# Shaping a minibinder against a polyketide cyclase/dehydrase

How can a helical binder cover greasy side chains while also satisfying exposed backbone and a charged lysine? That is the problem posed by this site on a Prymnesiophyceae polyketide cyclase/dehydrase, where helix, strand and loop meet. Every binding verdict here rests on predicted structures, so both the complexes and the outcomes are computed, not measured.

Target sequence, possibly one domain of the protein: MGVHVRTDDVRATPARIWSACFTDMKWETWDPDVVELANVQGGLVDGGSFDFIMKEGPVKRVPCKLSNVNEAESLTFSGRAMGGLLTFKGTVELKPKEGTSTTITYTFELGGCVGGLAGNSKAVVGGVEQGLANMKSLSEA

Starting minibinder, 66 residues: YREEVAKMTPDQKKTLQEKPIFAFIAESNDKYEKAKDSKGALKEFLKEFARKYGELKALLAEIENA

The two are predicted to dock like this:
């Protein structure tokens, strides 16, 4: 079972984080595993979809759907590869704090048969940690 | 072999395990993509996947328990 949760405080409003990291659908600006998004349909909305074009790793292109998209509050991204033998789910949650600060919680999980093999790999753990750090840096810039 | 692996740190064992894991996933994805549009080919893919998955799990356990 490979559910990874990382939380950090960011000196930016939820709206700033949202616009800096997610609104333009340039996922690669903060996610170290992603080269770009392809086949983007619907944009940043519930039921929006795209393919992750992965920088490295064993699966180069992974279809993804967005759900629970609440502007400046949360989003969920999830998908499947190999007919469901590999699944993934991630969430970003933004909780306002005093002043102009926000608590970000970034959750990521691999599932399916493949998730049992790879879900706690250094690549997955490192990607979650670096992704959150990058969201923070981008938002505070 | 087993003695060399037994001297590894947990991080080193993890690194050793990850190479065959990622190779298996990459190979399996390629085979899935070639098989997915034929029910017969997909069935054969799944049989081979299950066999290799079992072999891989055994290897990973050997590394873990060294």
């Amino acid at each position: 079972m490979g559910v990874h949760v990382r939380t950090d405080d960011v000196r930016a409003t939820p709206a700033r984080i949202w616009s800096a990291c997610f609104t333009d659908m340039k996922w690669e600006t903060w996610d170290p595993d992603v080269v770009e998004l392809a086949n983007v349909q619907g944009g940043l909305v519930d039921g929006g979809s795209f393919d992750f074009i992965m920088k490295e790793g064993p699966v180069k292109r992974v279809p993804c759907k967005l759900s629970n998209v609440n502007e400046a509050e949360s989003l969920t991204f999830s998908g499947r590869a190999m007919g469901g033998l590999l699944t993934f789910k991630g969430t970003v949650e933004l909780k306002p704090k005093e002043g102009t600060s926000t608590t970000i919680t970034y959750t990521f999980e691999l599932g399916g048969c493949v998730g049992g093999l790879a879900g706690n790999s250094k690549a997955v753990v490192g990607g979650v940690e670096q992704g959150l750090a990058n969201m923070k840096s981008l938002s505070e810039a | 072999y087993r003695e060399e692996v037994a001297k590894m740190t947990p991080d080193q064992k993890k690194t050793l395990q990850e190479k065959p894991i990622f190779a298996f996933i990459a190979e399996s994805n390629d085979k899935y993509e070639k098989a997915k549009d034929s029910k017969g080919a997909l069935k054969e893919f799944l049989k081979e996947f299950a066999r290799k998955y079992g072999e891989l799990k055994a290897l990973l356990a050997e590394i873990e328990n060294a």

Binder helix 2 runs from target K122, past V114 and P58, to M82 and G83. Binder helix 3 covers target L85, C113 and L117. All substitutions are in the binder, and each variant is built on and compared with the incumbent, the best design so far.

## I21->R

Q: Does I21->R damage binding to the target?

A: It does; predicted binding suffers. I21, on helix 2, rests against target L117 and A118. Arginine keeps that contact and hydrogen-bonds to the L117 backbone, but binder K14 and T15 lose their hydrogen bonds to target N120 and K122. A long, charged side chain probably fits this nonpolar spot poorly. The starting design remains the incumbent.

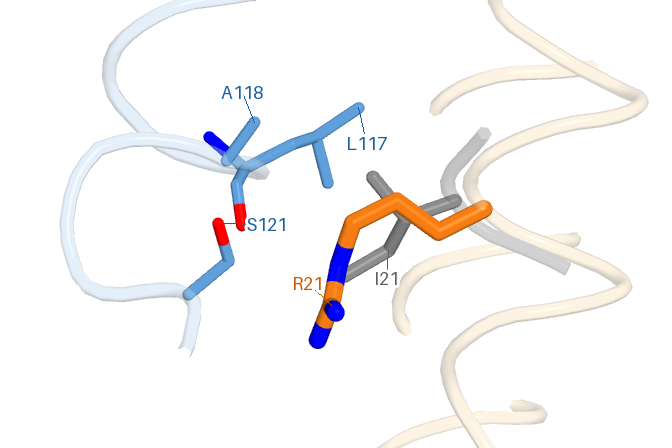
I21->R near target L117, A118 and S121, with the old side chain gray, the new one orange and target residues blue. The close-ups each come from a single predicted structure, whose polar contacts are dashed; some don't hold up in repeat predictions, and the text doesn't count them.

## K14->R + E18->R + S28->N + Y53->F

Q: With K14->R + E18->R + S28->N + Y53->F, is binding tightened or loosened?

A: Loosened, by the look of the prediction. On helix 2, K14 and E18 hydrogen-bond to the backbone of target N120 and K122, whereas neither arginine holds a steady contact. Position 28 stays peripheral. On helix 3, F53 keeps its packing but lacks the hydroxyl that bonds to the target C113 backbone. Added positive charge near target K122 may hurt, though no substitution is isolated.

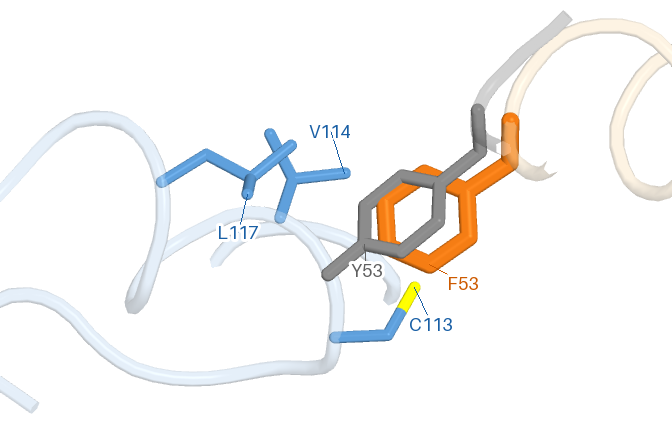
Y53->F beside target C113, V114 and L117.

## D11->Y

Q: Would the D11->Y variant bind more weakly than the incumbent, or more strongly?

A: Probably neither; the two are predicted to be roughly equal. D11, early in helix 2, forms a salt bridge with target K122. Tyrosine instead hydrogen-bonds to the lysine and lies against it, which apparently makes up for the lost charge pair. D11 stays.

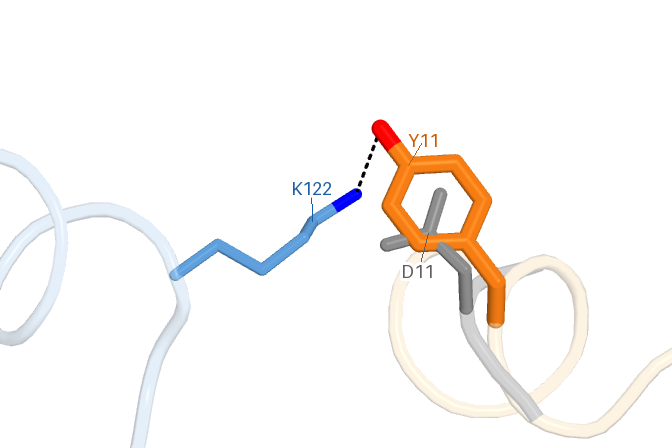
D11->Y beside target K122.

## A26->V + K57->M

Q: Is A26->V + K57->M worth making?

A: Not for binding; no change is expected. Valine on helix 2 meets target P58 just as alanine does, and methionine on helix 3 only grazes target L117, like the lysine before it. The extra hydrophobicity finds little new to cover, and the incumbent stands.

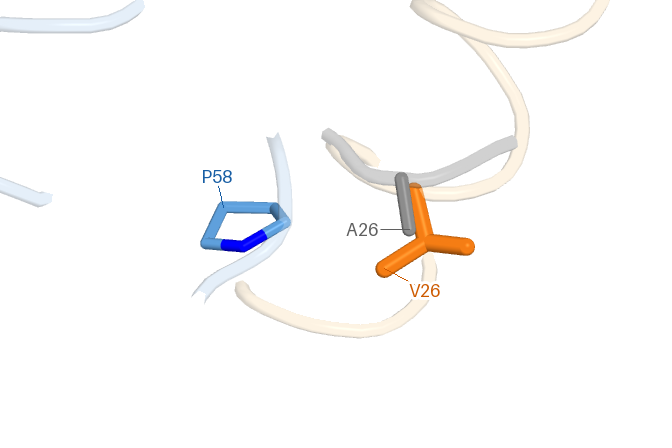
A26->V next to target P58.

## I21->W + L46->V

Q: Does I21->W + L46->V raise, lower or preserve binding?

A: It lowers predicted binding sharply. Tryptophan trades target L117 for L110, keeps A118 and hydrogen-bonds to the V114 backbone. Binder E18 gains hydrogen bonds while K14 and T15 lose theirs, suggesting that the large ring displaces helix 2. On helix 3, V46 loses leucine's faint touch on target L85, so either substitution may contribute.

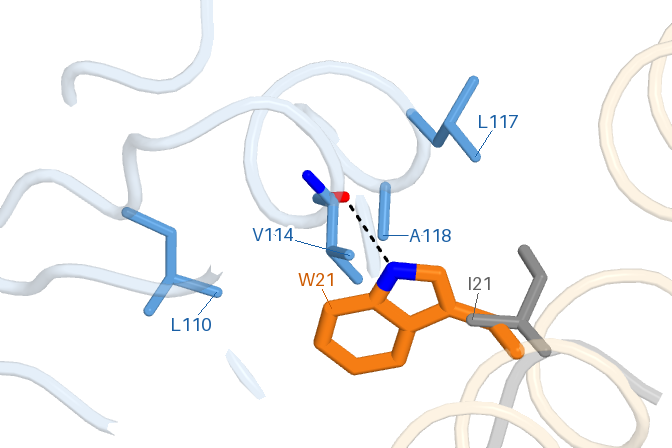
I21->W among target L110, V114, L117 and A118.

## I25->T

Q: Should I25->T be considered a gain-of-binding variant?

A: Yes, it gains binding in the model. In the middle of helix 2, threonine sits against target P58 and V114, as isoleucine does. Binder F22 shifts from target S121 and A123 toward G57, and binder F49 reaches V114. Threonine shows no new hydrogen bond to the target, so its smaller size may simply let the helices settle better. This variant becomes the incumbent.

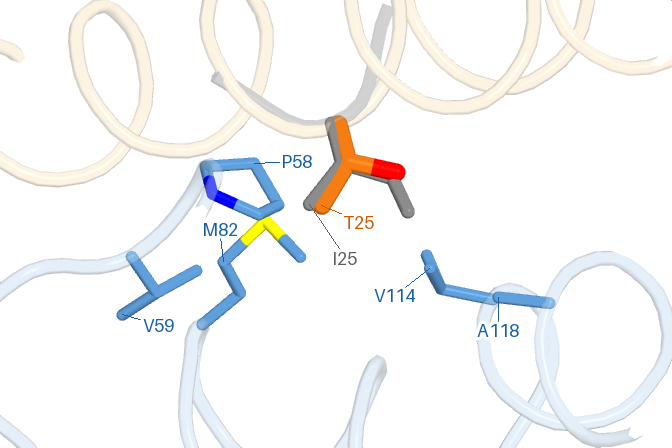
I25->T among target P58, V59, M82, V114 and A118.

## F24->I + Y32->M + L46->V + F49->M

Q: Is F24->I + Y32->M + L46->V + F49->M harmful to binding?

A: It is; predicted binding suffers badly, and no reliable complex emerges. In the incumbent, Y32 on helix 2 covers target M82 and G83 and hydrogen-bonds to the G83 backbone. F49 on helix 3 spans target L85, C113 and V114, while F24 and L46 are marginal. Removing three aromatic rings plausibly costs both interface and helix packing, but their shares cannot be separated.

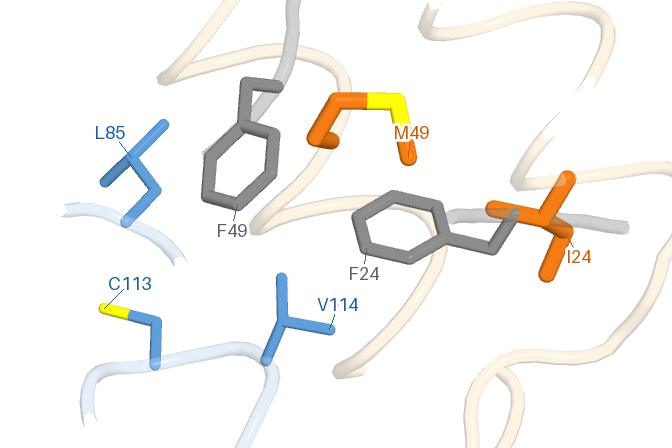
F49->M + F24->I near target L85, C113 and V114, with the variant laid onto the earlier design's pose.

## D11->L + N29->W

Q: Does D11->L + N29->W tighten or loosen binding?

A: It loosens it greatly, going by the prediction, which cannot place the binder with confidence. Both positions are on helix 2. Leucine cannot reproduce the salt bridge to target K122, and tryptophan needs much more room than N29 occupies against target V59 and M82. This pair alone cannot show which matters more.

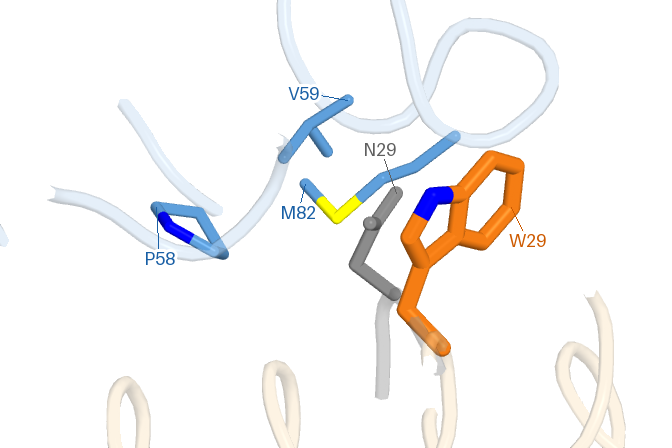
N29->W beside target P58, V59 and M82.

## K14->Q + A26->K

Q: Would K14->Q + A26->K bind more weakly than the incumbent, or more strongly?

A: More strongly, the prediction suggests. On helix 2, glutamine keeps the hydrogen bond to the target N120 backbone while giving up contact with S121. K26 lies against target P58, as alanine does. Removing a positive charge near target K122 could help, but the contacts offer no clear explanation. Both substitutions enter the incumbent.

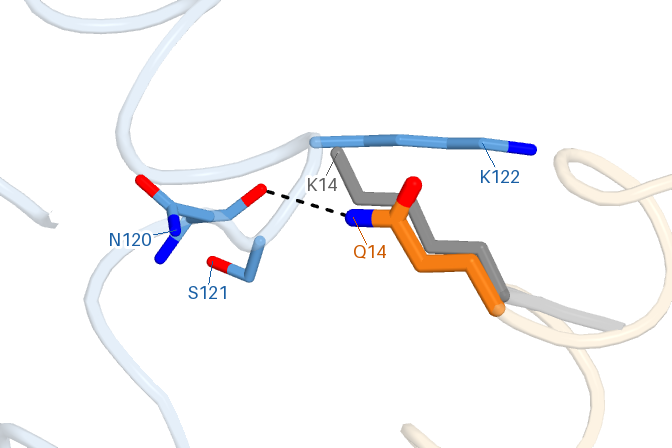
K14->Q beside target N120, S121 and K122.

## I21->E + L60->D

Q: Is there anything to gain from I21->E + L60->D?

A: Probably not; binding is predicted to fall steeply, with no dependable docking. I21 on helix 2 meets target L117 and A118, and L60 on helix 3 skims L117. Carboxylates are costly to strip of water, and this nonpolar patch presumably offers nothing in return.

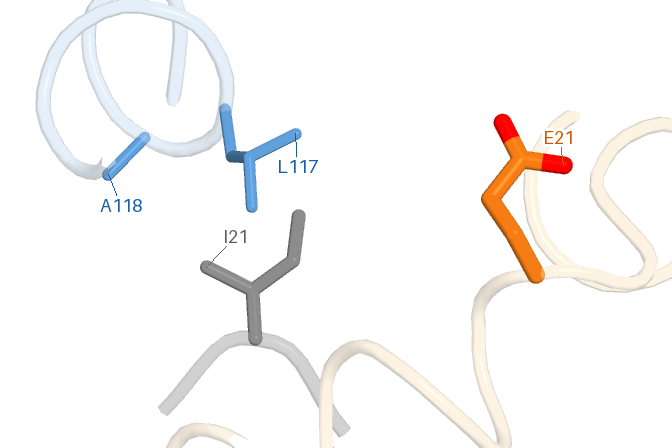
I21->E near target L117 and A118, with the variant laid onto the earlier design's pose.

## E18->Y + I21->D

Q: Is binding raised, lowered or preserved by E18->Y + I21->D?

A: Greatly lowered in the model, which finds no convincing arrangement. Tyrosine replaces a glutamate that touches target S121 and bonds to the K122 backbone. One helical turn along, aspartate brings charge to target L117 and A118. That fits the other results at position 21, although tyrosine may share the blame.

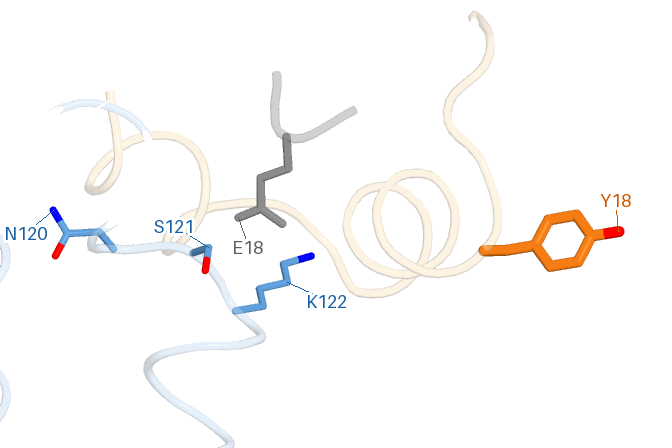
E18->Y near target N120, S121 and K122, with the variant laid onto the earlier design's pose.

## F22->A + Y53->F

Q: Does F22->A + Y53->F count as a gain-of-binding variant?

A: No, it is predicted to lose binding. F22 on helix 2 covers target G57 and P58, whereas alanine hardly reaches the proline. F53 still meets target C113 and L117 but forfeits the backbone hydrogen bond. New contacts from binder F49 to target M82 and binder L60 to target L117 apparently fail to compensate.

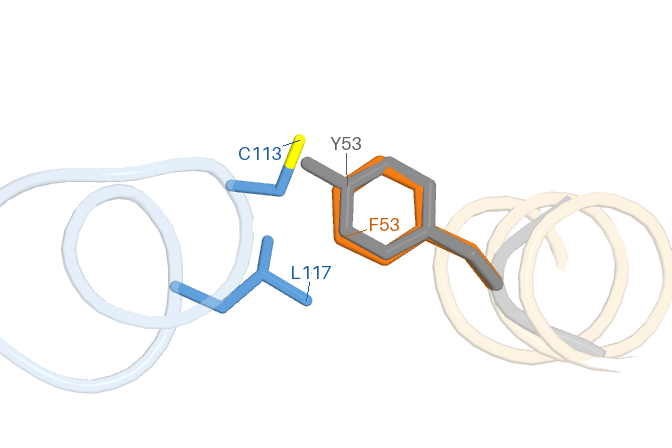
Y53->F beside target C113 and L117.

## N29->W

Q: Does N29->W on its own damage binding?

A: It does; predicted binding suffers severely, and the binder has no trustworthy placement. N29 nestles against target V59 and M82, where an indole ring probably cannot fit. This substitution is therefore enough to account for the result of D11->L + N29->W.

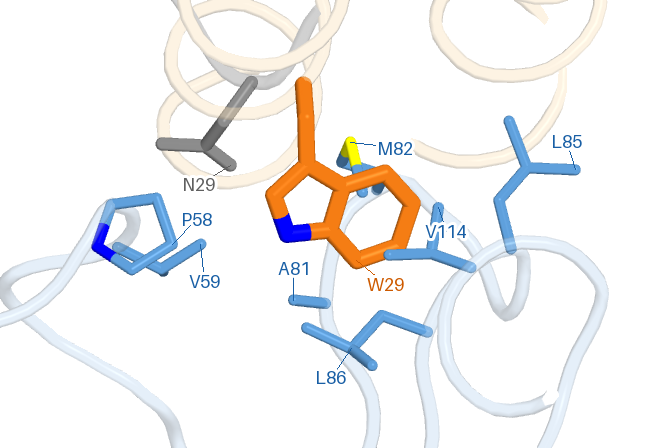
N29->W amid target P58, V59, A81, M82, L85, L86 and V114, with the variant laid onto the earlier design's pose.

## E18->D + S28->M + S38->D + G54->N

Q: With E18->D + S28->M + S38->D + G54->N, is binding tightened or loosened?

A: Tightened, to judge by the model. The shorter D18 keeps glutamate's contact with target S121 and its bond to the K122 backbone. M28 only brushes target M82, while D38 in a loop and N54 on helix 3 make no steady target contact.

Binder K57 and L60 now lean on target L117 as I21 leaves it, and binder Q14 and Y53 lose their hydrogen bonds to the target backbone. Helix 3 may be better seated, but no single substitution earns the credit. All four carry forward.

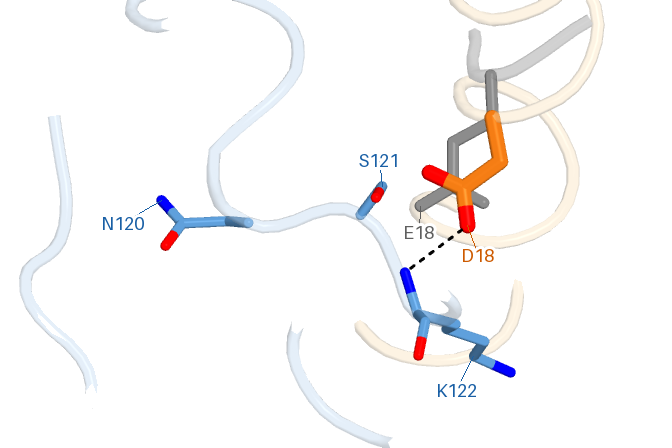
E18->D beside target N120, S121 and K122.

## D11->L + Q14->M + F22->L + L46->I

Q: Would D11->L + Q14->M + F22->L + L46->I bind more weakly than the incumbent, or more strongly?

A: Far more weakly, the model indicates. L11 touches target K122 without aspartate's salt bridge or backbone hydrogen bond, and position 14 stays marginal. L22 keeps target P58 but loses G57, and I46 slips away from target L85. Binder Y53 regains its bond to target C113, yet the losses at K122 and the proline loop plausibly outweigh it.

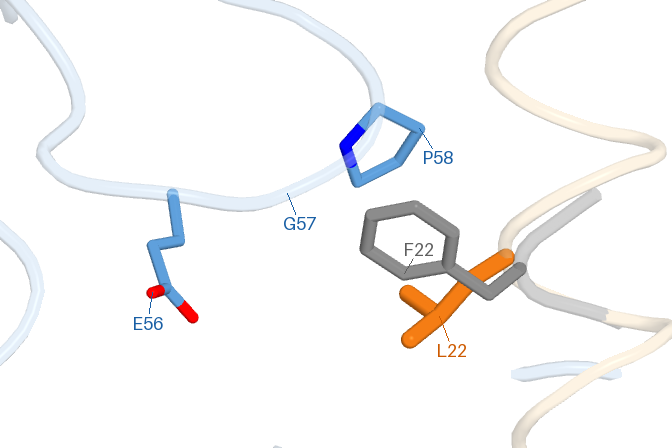
F22->L beside target E56, G57 and P58.

## E48->I

Q: Is E48->I worth making?

A: Not for binding, which is expected to stay level. Neither residue at this helix 3 position contacts the target steadily, so the added hydrophobic surface has no partner there. E48 stays.

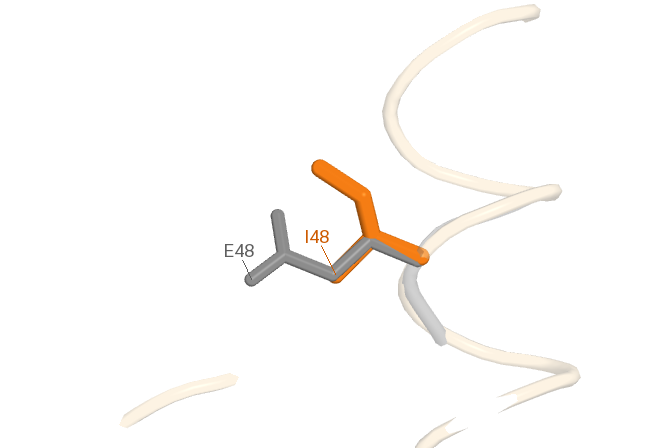
E48->I, with no target residue close enough to be drawn.

## T25->V + K26->Y

Q: Does T25->V + K26->Y raise, lower or preserve binding?

A: It lowers it, as computed. Valine meets target P58 and V114 like threonine, and tyrosine keeps P58 while adding contact and a backbone hydrogen bond at target G57. Binder N29 and Y53 also gain hydrogen bonds, but binder K57 and L60 leave target L117, and D11 loses its backbone bond to target K122.

Valine is about threonine's size, so size alone may not explain the earlier gain at position 25. The hydroxyl could matter, or the tyrosine could be responsible.

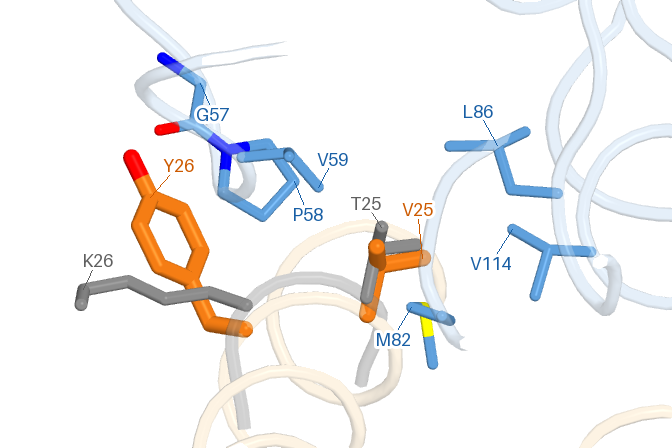
T25->V + K26->Y among target G57, P58, V59, M82, L86 and V114.

## D11->N

Q: Should D11->N be considered a gain-of-binding variant?

A: No, the predicted effect is neutral. Asparagine keeps the backbone hydrogen bond with target K122 and replaces the salt bridge with another hydrogen bond, while binder Y53 bonds to target C113 again. As with tyrosine, an uncharged polar partner seems sufficient. The incumbent keeps D11.

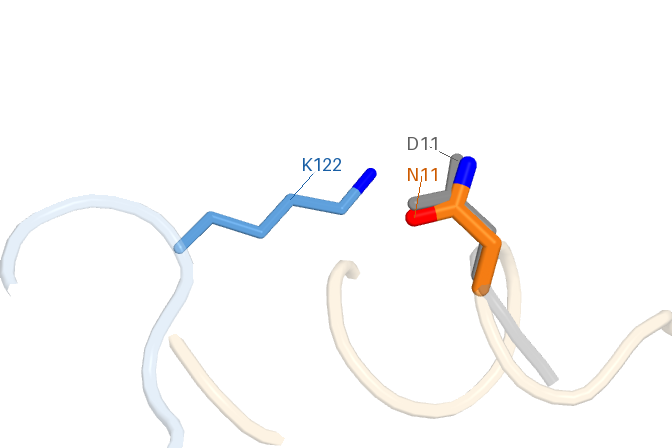
D11->N beside target K122.

## Y1->N + E62->V

Q: Does Y1->N + E62->V damage binding?

A: It doesn't; predicted binding improves. Neither position 1, in the terminal loop, nor position 62, on helix 3, contacts the target steadily before or after. Binder Q14 now rests against target K122, but the contacts do little to explain the gain. Both substitutions are kept.

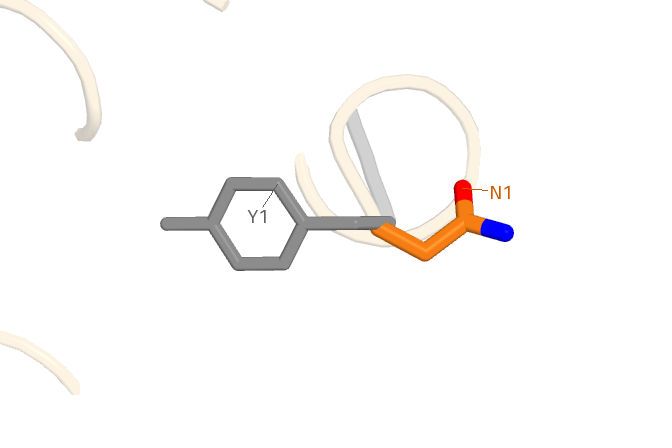
Y1->N, with no target residue close enough to be drawn.

## The resulting design

The best design carries Y1->N + K14->Q + E18->D + I25->T + A26->K + S28->M + S38->D + G54->N + E62->V. It is predicted to bind far better than the start, with a confidently modelled interface.

Final sequence: NREEVAKMTPDQKQTLQDKPIFAFTKEMNDKYEKAKDDKGALKEFLKEFARKYNELKALLAVIENA

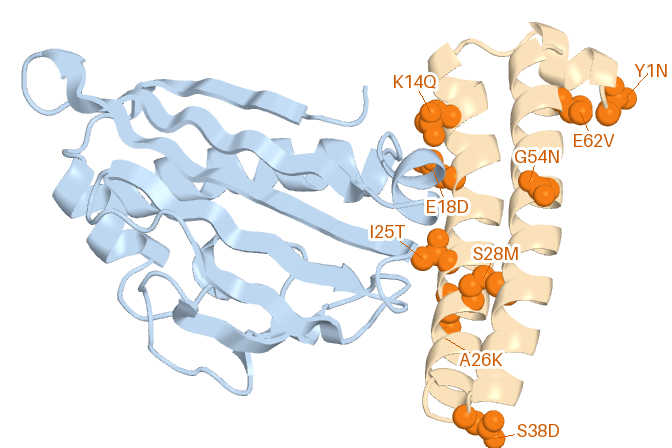
The whole final complex, with the target pale blue, the binder pale orange and side chains that differ from the start as orange spheres.

## What this target wants from a binder

Around target S121 and K122, the predictions favor polar partners: D11, Q14, T15 and D18. Position 11 needs no charge, since asparagine and tyrosine each serve about as well as aspartate. Leucine there, and arginines at 14 and 18, appear only in poorer multiple variants.

Along the rest of helix 2, they favor a moderate nonpolar I21 at target A118, an aromatic F22 over target G57 and P58, and a compact N29 at target V59 and M82. T25, between target P58 and V114, is the only gain traced to a single substitution. K26 also meets target P58, and Y32 covers target M82 and G83.

On helix 3, the favored design sets F45, F49 and Y53 across target L85, C113 and V114, with Y53, L56, K57 and L60 around target L117. Both variants with F53 fare worse, though each has other substitutions and the final design lacks the tyrosine's hydrogen bond to the target.

Above all, the predictions argue against tryptophan at 29 and charge or great bulk at 21. On evidence from combined substitutions, they also discourage removing the interface's aromatic rings or replacing L46. An extra hydrogen bond is no guarantee of better predicted binding when contacts elsewhere give way.